Editing a minibinder against a Euzebya CBS domain

The target, an inosine-5'-monophosphate dehydrogenase / CBS domain sequence from Euzebya: MQVQYFMTPDPKVVSPDETVDAAWDRMASIQAHHLPVVEDGVLIGIISDRDLRDDLDGLVRDVMTREPITVRPEDGLIEAGKVLLSNQINAVPVVDGNGILVGVLTTTNCLIAMIQLNHELELARS

The starting minibinder, 65 residues long: SLLEEIIDIIESAKTEEEFEKAEKEIAEIMKDEIEKAESEKEKEILKVFKPLAYILLMFKKQNNQ

The two are predicted to dock like this:
């Protein structure tokens, strides 16, 4: 079970040059609590709704978390879940060997994976 | 269902003592499920289901702190 099969592919992103208000609107429009910050396809940061409560007038680059924790699409799902736990984060960007953003793995993706596994278990037993 | 039983245990835990109890309850349930599995497909599913259940329990524990 690899990250790439359970992650949110083609995630919505924000530029470092966008305003905090624009990032907030984008998070709200997709009901997300986080957005990867991308420049020329390369992940450079992450911004969350926790980052937005104090700096609404600034630019994304001024409030984003730089050098975010990441995982790779070929990583194991359980190992990536442990990355979320050990770093006390609810979302982790998925980047390829060139640093290009390819997805986001969230705690919701882990729950959905468990729901899917339960369905497969019920089918296997029927 | 197995999912419903696991989720009920996770959602009921609120104190440190209750999280410790939940961890032991999940371990016992998953041990029994794996022992009674009749096919390799069931065993493959349960081998991933078990660690995911622990991860979800720990997500809730961290969010309560």
């Amino acid at each position: 079970m690899q990250v790439q099969y359970f992650m949110t592919p083609d995630p919505k992103v924000v530029s470092p040059d966008e305003t905090v208000d624009a990032a907030w609107d984008r998070m709200a429009s997709i009901q997300a609590h986080h957005l990867p910050v991308v420049e020329d396809g390369v992940l450079i940061g992450i911004i969350s709704d926790r980052d937005l409560r104090d700096d609404l007038d600034g630019l994304v680059r001024d409030v984003m978390t730089r050098e975010p924790i990441t995982v790779r699409p070929e990583d194991g799902l359980i190992e990536a879940g442990k990355v979320l736990l050990s770093n006390q984060i609810n979302a982790v960007p998925v980047v390829d060997g060139n640093g290009i953003l390819v997805g986001v793995l969230t705690t919701t993706n882990c729950l959905i994976a468990m729901i899917q596994l339960n369905h497969e278990l019920e089918l296997a037993r029927s | 269902s197995l999912l419903e039983e696991i989720i009920d245990i996770i959602e009921s835990a609120k104190t440190e003592e209750e999280f410790e109890k939940a961890e032991k309850e999940i371990a016992e349930i998953m041990k029994d499920e794996i022992e009674k599995a009749e096919s390799e497909k069931e065993k493959e599913i349960l081998k991933v289901f078990k660690p995911l259940a622990y991860i979800l329990l720990m997500f809730k524990k961290q969010n309560n702190q």

The site lay mainly on two helical stretches of the target, L77 to L85 and T107 to R125, with M1, Q88 and N90 in loops. It was largely nonpolar, and the binder's third helix supplied most of the contacts. All structures and binding effects here came from computation, not measurement.

The first variant changed F to Y at position 49 and A to V at position 53. F49 had rested on target M114 and N118, while A53 grazed M114. Taken together, the edits appeared binding-neutral in prediction and were not kept. Y49 added L117 and a hydrogen bond to N118, and V53 met M114, but binder L3 lost M114, perhaps offsetting the gains.

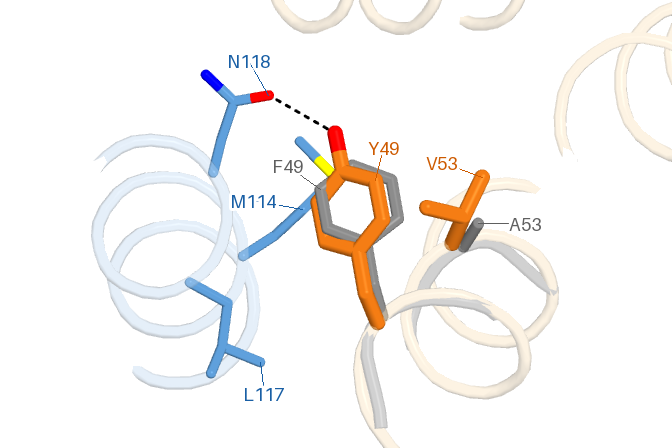
F to Y at position 49 and A to V at position 53 beside M114, L117 and N118, with old side chains gray, new ones orange and target residues blue. The close-ups each come from a single predicted structure, whose polar contacts are dashed; only those that persist from model to model count as bonds in the text.

Next came E to N at position 42 and V to L at position 48. E42 had touched target L121 and formed a salt bridge with R125; V48 had touched M1 and L117. This variant was predicted to bind less tightly than the running best. L48 kept its partners, but N42 retained only L121, making the lost salt bridge the likelier cause.

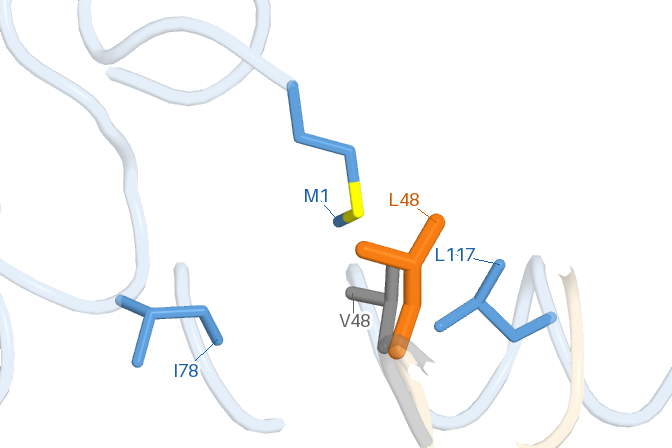
V to L at position 48, with target M1, I78 and L117.

E to L at position 33 was paired with E to K at position 42. Both glutamates had formed salt bridges with target R125. Following these edits, modelled binding was far weaker. L33 made no lasting contact, and K42 put a positive charge near the arginine, probably turning attraction into repulsion.

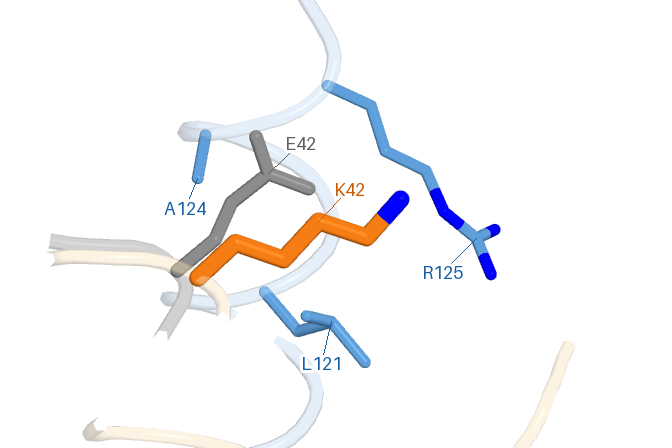
E to K at position 42, with target L121, A124 and R125.

Another variant changed I to T at position 7 and F to I at position 59. I7 had brushed target L111 and M114; F59 had covered L84, L85, T107 and C110. Edited this way, the binder was expected to bind more strongly, and it became the running best. T7 remained marginal and I59 kept L85 and T107, while binder F49 gained L117, L52 gained C110 and N63 hydrogen-bonded to N90. A smaller residue at 59 may have let the helix settle differently, though neither edit was isolated.

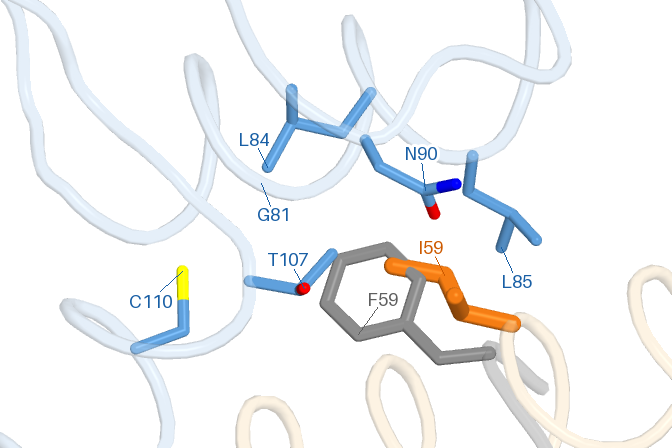
F to I at position 59, with target residues including L84, L85, T107 and C110.

L to H at position 52 came with I to T at position 59. L52 had sat among target I78, C110, A113 and M114, and I59 against L85 and T107. Together, the edits appeared to disfavor binding heavily in the model. H52 reached M1, L77 and L117 but left C110 and A113, and T59 lost L85. Both put polar groups on a greasy surface, a likely penalty.

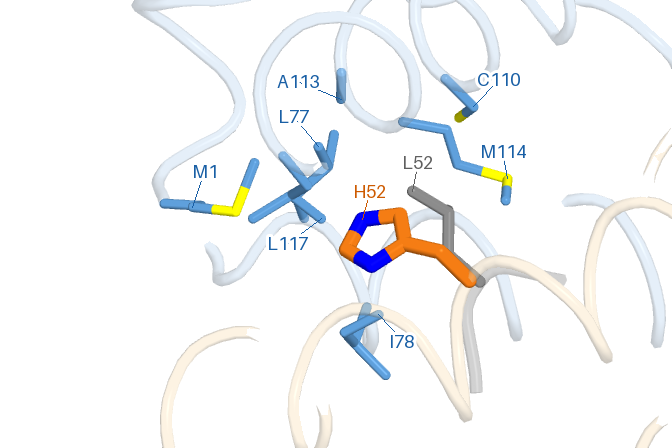
L to H at position 52, with target residues including I78, C110, A113 and M114.

L to V at position 3 accompanied Q to L at position 62. L3 had touched target M114, I115 and N118, with a backbone hydrogen bond to N118; Q62 had touched L85 and hydrogen-bonded to its backbone. The variant was predicted to bind about as well as the running best, which stood. V3 preserved leucine's contacts, and L62 moved to Q88, suggesting that the glutamine's bond was dispensable.

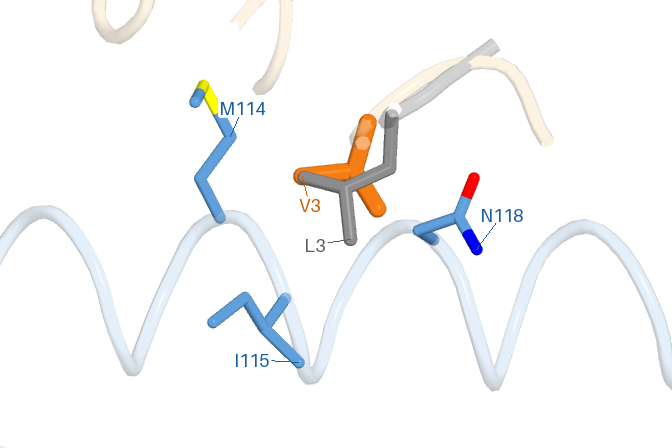
L to V at position 3, with target M114, I115 and N118.

The next edits were L to W at position 3 and P to V at position 51. L3 had lain against target M114, I115 and N118, and P51 against I78. Afterward, computed binding was weaker. W3 kept those partners and V51 shifted to G81, but binder F49, L52 and L56 lost L117, I78 and C110, respectively. Either substitution might have disturbed the central packing.

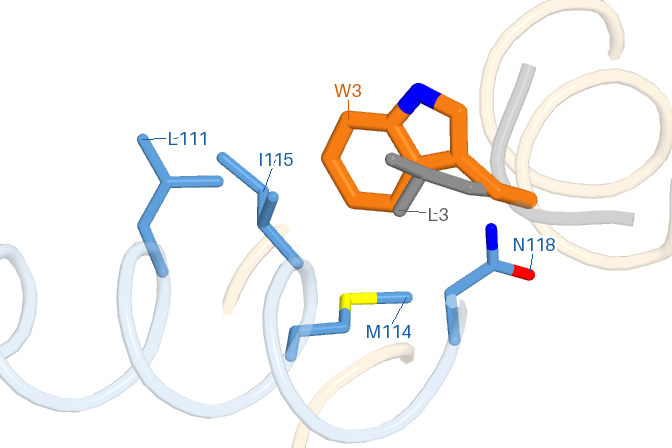
L to W at position 3, with target L111, M114, I115 and N118.

E to I at position 33 was combined with L to H at position 56. E33 had paired with target R125, and L56 had contacted C110, L111 and M114. So edited, the binder was expected to bind less strongly. I33 touched R125 without a salt bridge, while H56 and binder L52 both lost C110. Histidine probably suited this nonpolar patch poorly.

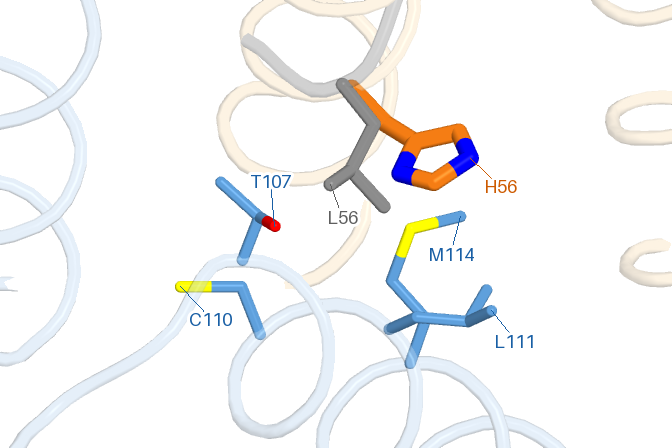
L to H at position 56, with target T107, C110, L111 and M114.

Then came L to A at position 52 and N to R at position 63. L52 had contacted target I78, C110, A113 and M114, and N63 had hydrogen-bonded to N90. As a pair, these appeared strongly unfavorable to predicted binding. R63 kept its bond and added one to T107, but A52 reached only M114, and binder L56 lost C110 and L111. Alanine likely left the interface underfilled.

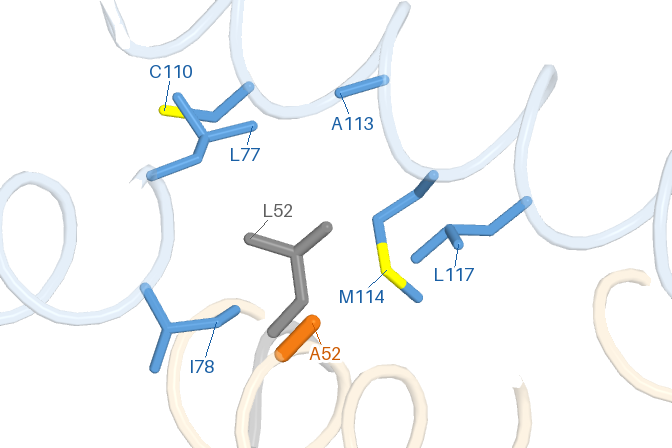
L to A at position 52, with target residues including I78, C110, A113 and M114.

L to N at position 3 went with I to M at position 45. L3 had touched target M114, I115 and N118; I45 had touched L117, E120 and L121. This variant was modelled to bind less tightly than the running best. M45 kept the same partners, whereas N3 lost M114. Reduced nonpolar contact at 3 was plausible as a cause, as was methionine's flexibility.

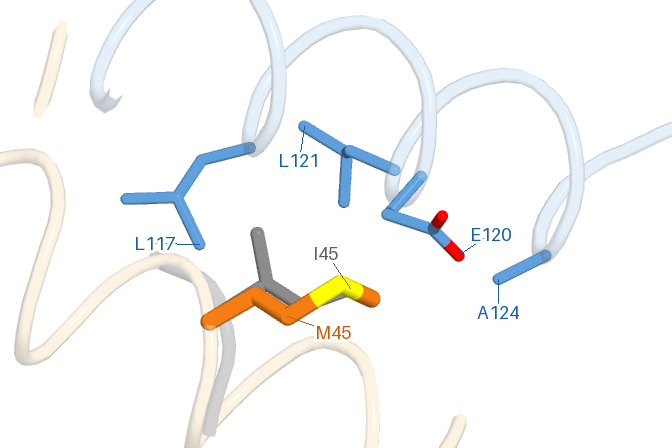
I to M at position 45, with target L117, E120, L121 and A124.

S to T at position 1 was joined by L to Y at position 52. S1 had only skimmed target N118 and E122, while L52 occupied the patch around A113. Following the edits, predicted binding was much weaker. T1 stayed peripheral. Y52 hydrogen-bonded to the L77 backbone but lost A113, and binder L56 lost C110, suggesting that the ring fitted badly.

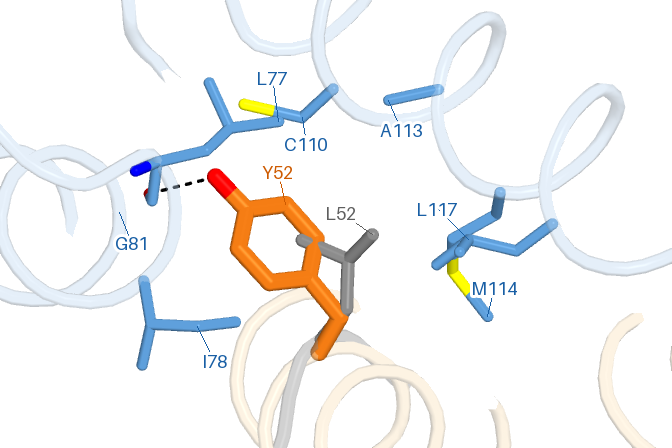
L to Y at position 52, with target residues including L77, I78, A113 and M114.

Next were S to H at position 1 and I to E at position 59. S1 had been at the fringe near target N118 and E122, and I59 against L85 and T107. With these edits, the binder was expected to bind far less strongly. H1 merely grazed E122. E59 hydrogen-bonded to T107 but lost L85, and that bond probably could not repay the cost of partly burying a charge.

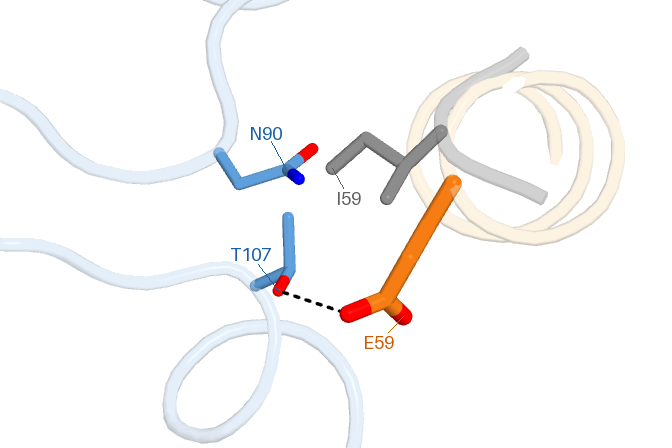
I to E at position 59, with target N90 and T107 and the old binder laid onto the new pose.

E to L at position 42 was tried with L to F at position 52. E42 had engaged target L121 and R125, and L52 had met I78, C110, A113 and M114. Jointly, the edits appeared to disfavor computed binding severely. The binder could not be placed reliably, so no contacts could explain the result.

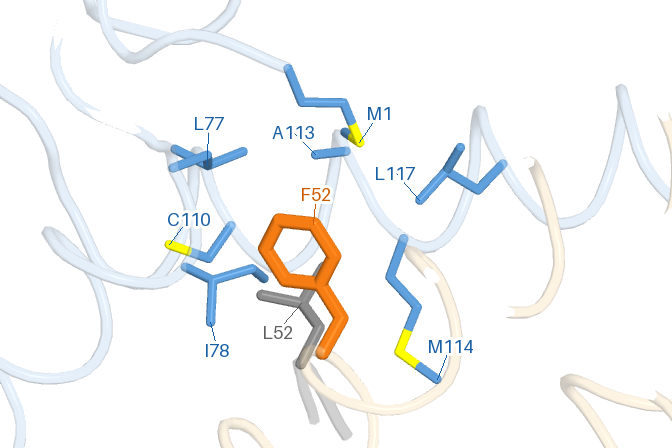
L to F at position 52, with target residues including I78, C110, A113 and M114.

E to D at position 42 came with L to E at position 56. E42 had reached target L121 and R125, and L56 had rested on C110, L111 and M114. The variant was predicted to bind much less tightly than the running best. D42 kept L121 but not the salt bridge, apparently being too short. E56 hardly met the target, as might be expected of a charge facing nonpolar residues.

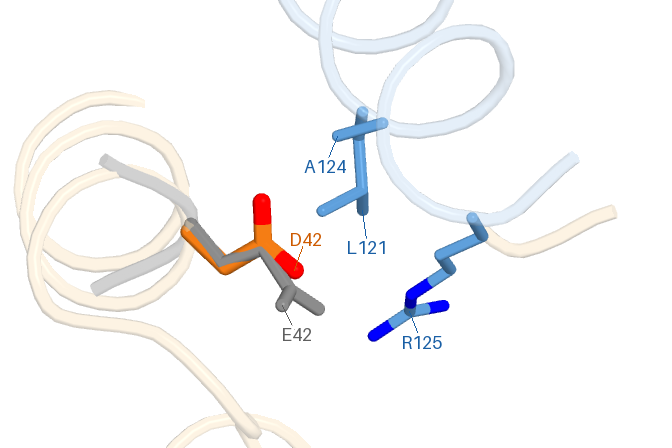
E to D at position 42, with target L121, A124 and R125.

S to A at position 1 accompanied E to L at position 42. S1 had brushed target N118 and E122, while E42 touched L121 and paired with R125. After these edits, modelled binding was weaker. A1 remained marginal, and L42 lay against A124 and R125. Since position 1 did so little, this suggested that nonpolar contact could not replace the salt bridge.

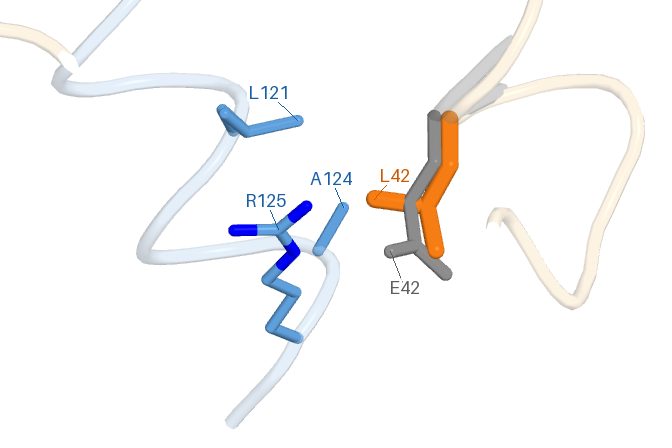
E to L at position 42, with target L121, A124 and R125.

Another variant changed V to N at position 48 and P to D at position 51. V48 had touched target M1, I78 and L117, and P51 had touched I78. Edited thus, the binder was expected to bind more strongly, and it became the running best. N48 kept M1 and L117, and D51 kept I78. Binder A53 gained M114, L56 gained T107 and I59 gained L84, though other contacts were lost. Removing a proline may have relaxed the helix, but valine at 51 had brought no gain alongside W3, and the contacts gave no clear explanation.

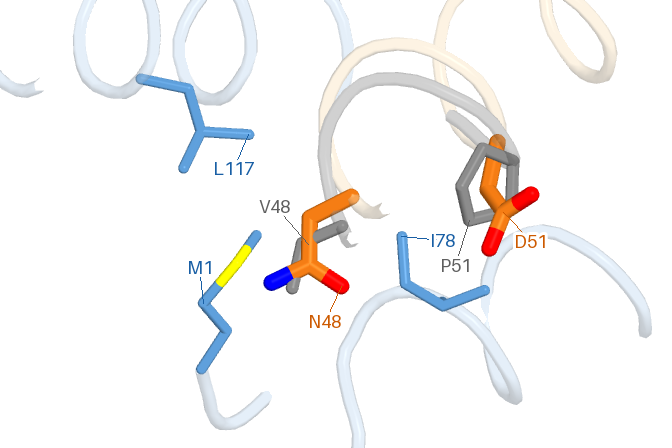
V to N at position 48 and P to D at position 51, with target M1, I78 and L117.

L to A at position 2 was paired with L to M at position 52. L2 had skimmed target N118 and L121; L52 now touched L77, I78, A113 and M114. Together, the edits appeared binding-neutral in prediction and were not kept. A2 lost contact, and M52 exchanged A113 for C110. Flexible, nonpolar and close to leucine in size, methionine probably filled the same space.

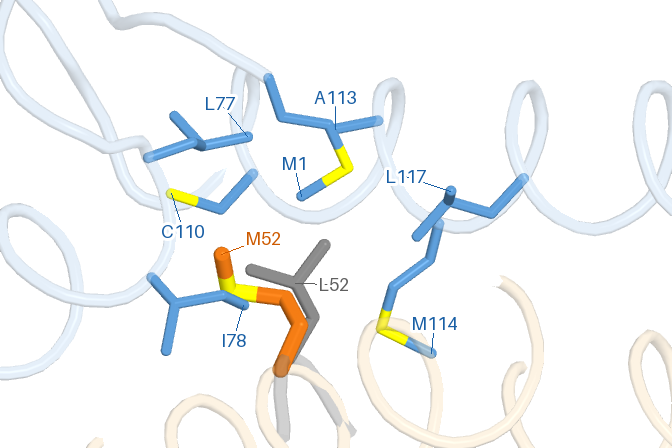
L to M at position 52, with target residues including L77, I78, C110 and M114.

D to N at position 32 came with E to Q at position 33. D32 had made no lasting target contact, and E33 had formed a salt bridge with R125. This variant was predicted to bind about as well as the running best, which stood. N32 stayed clear of the target and Q33 hydrogen-bonded to R125, suggesting that charge was optional at 33.

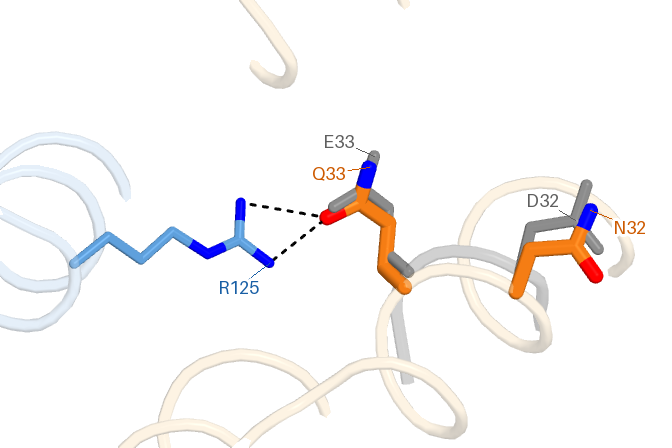
E to Q at position 33 and D to N at position 32, with target R125.

The overall best carried I to T at position 7, V to N at position 48, P to D at position 51 and F to I at position 59. It was predicted to bind far better than the start, with a confidently modelled interface.

Its sequence: SLLEEITDIIESAKTEEEFEKAEKEIAEIMKDEIEKAESEKEKEILKNFKDLAYILLMIKKQNNQ

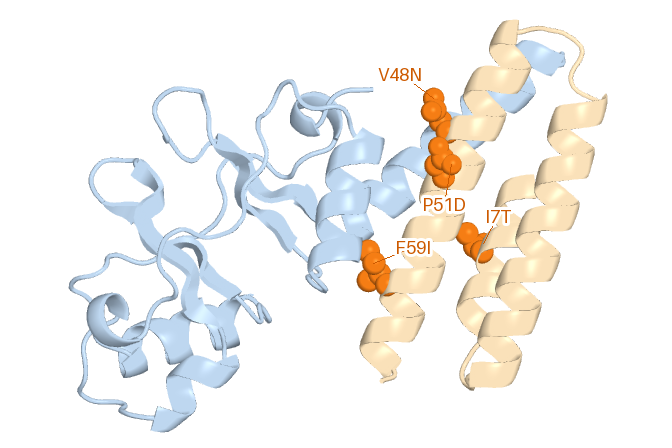
The final complex, with the target pale blue, the binder pale orange and side chains that differ from the start as orange spheres.

The predictions favored a nonpolar face on the binder's third helix: leucine or methionine at 52 against target L77, I78 and M114, leucine at 56 against C110 and L111, and isoleucine at 59 against L84, L85 and T107. Binder I45 and F49 extended this face over L117, with leucine or valine at 3 near I115. Glutamate at 42 was favored for pairing with R125, while glutamine sufficed at 33, and N48 with D51 showed that polar residues could flank the core. Because edits came in pairs, these preferences were inferences. The changes to avoid were rings or alanine at 52, polar or charged residues at 56 and 59, and any tested replacement of E42, especially a positive charge beside R125.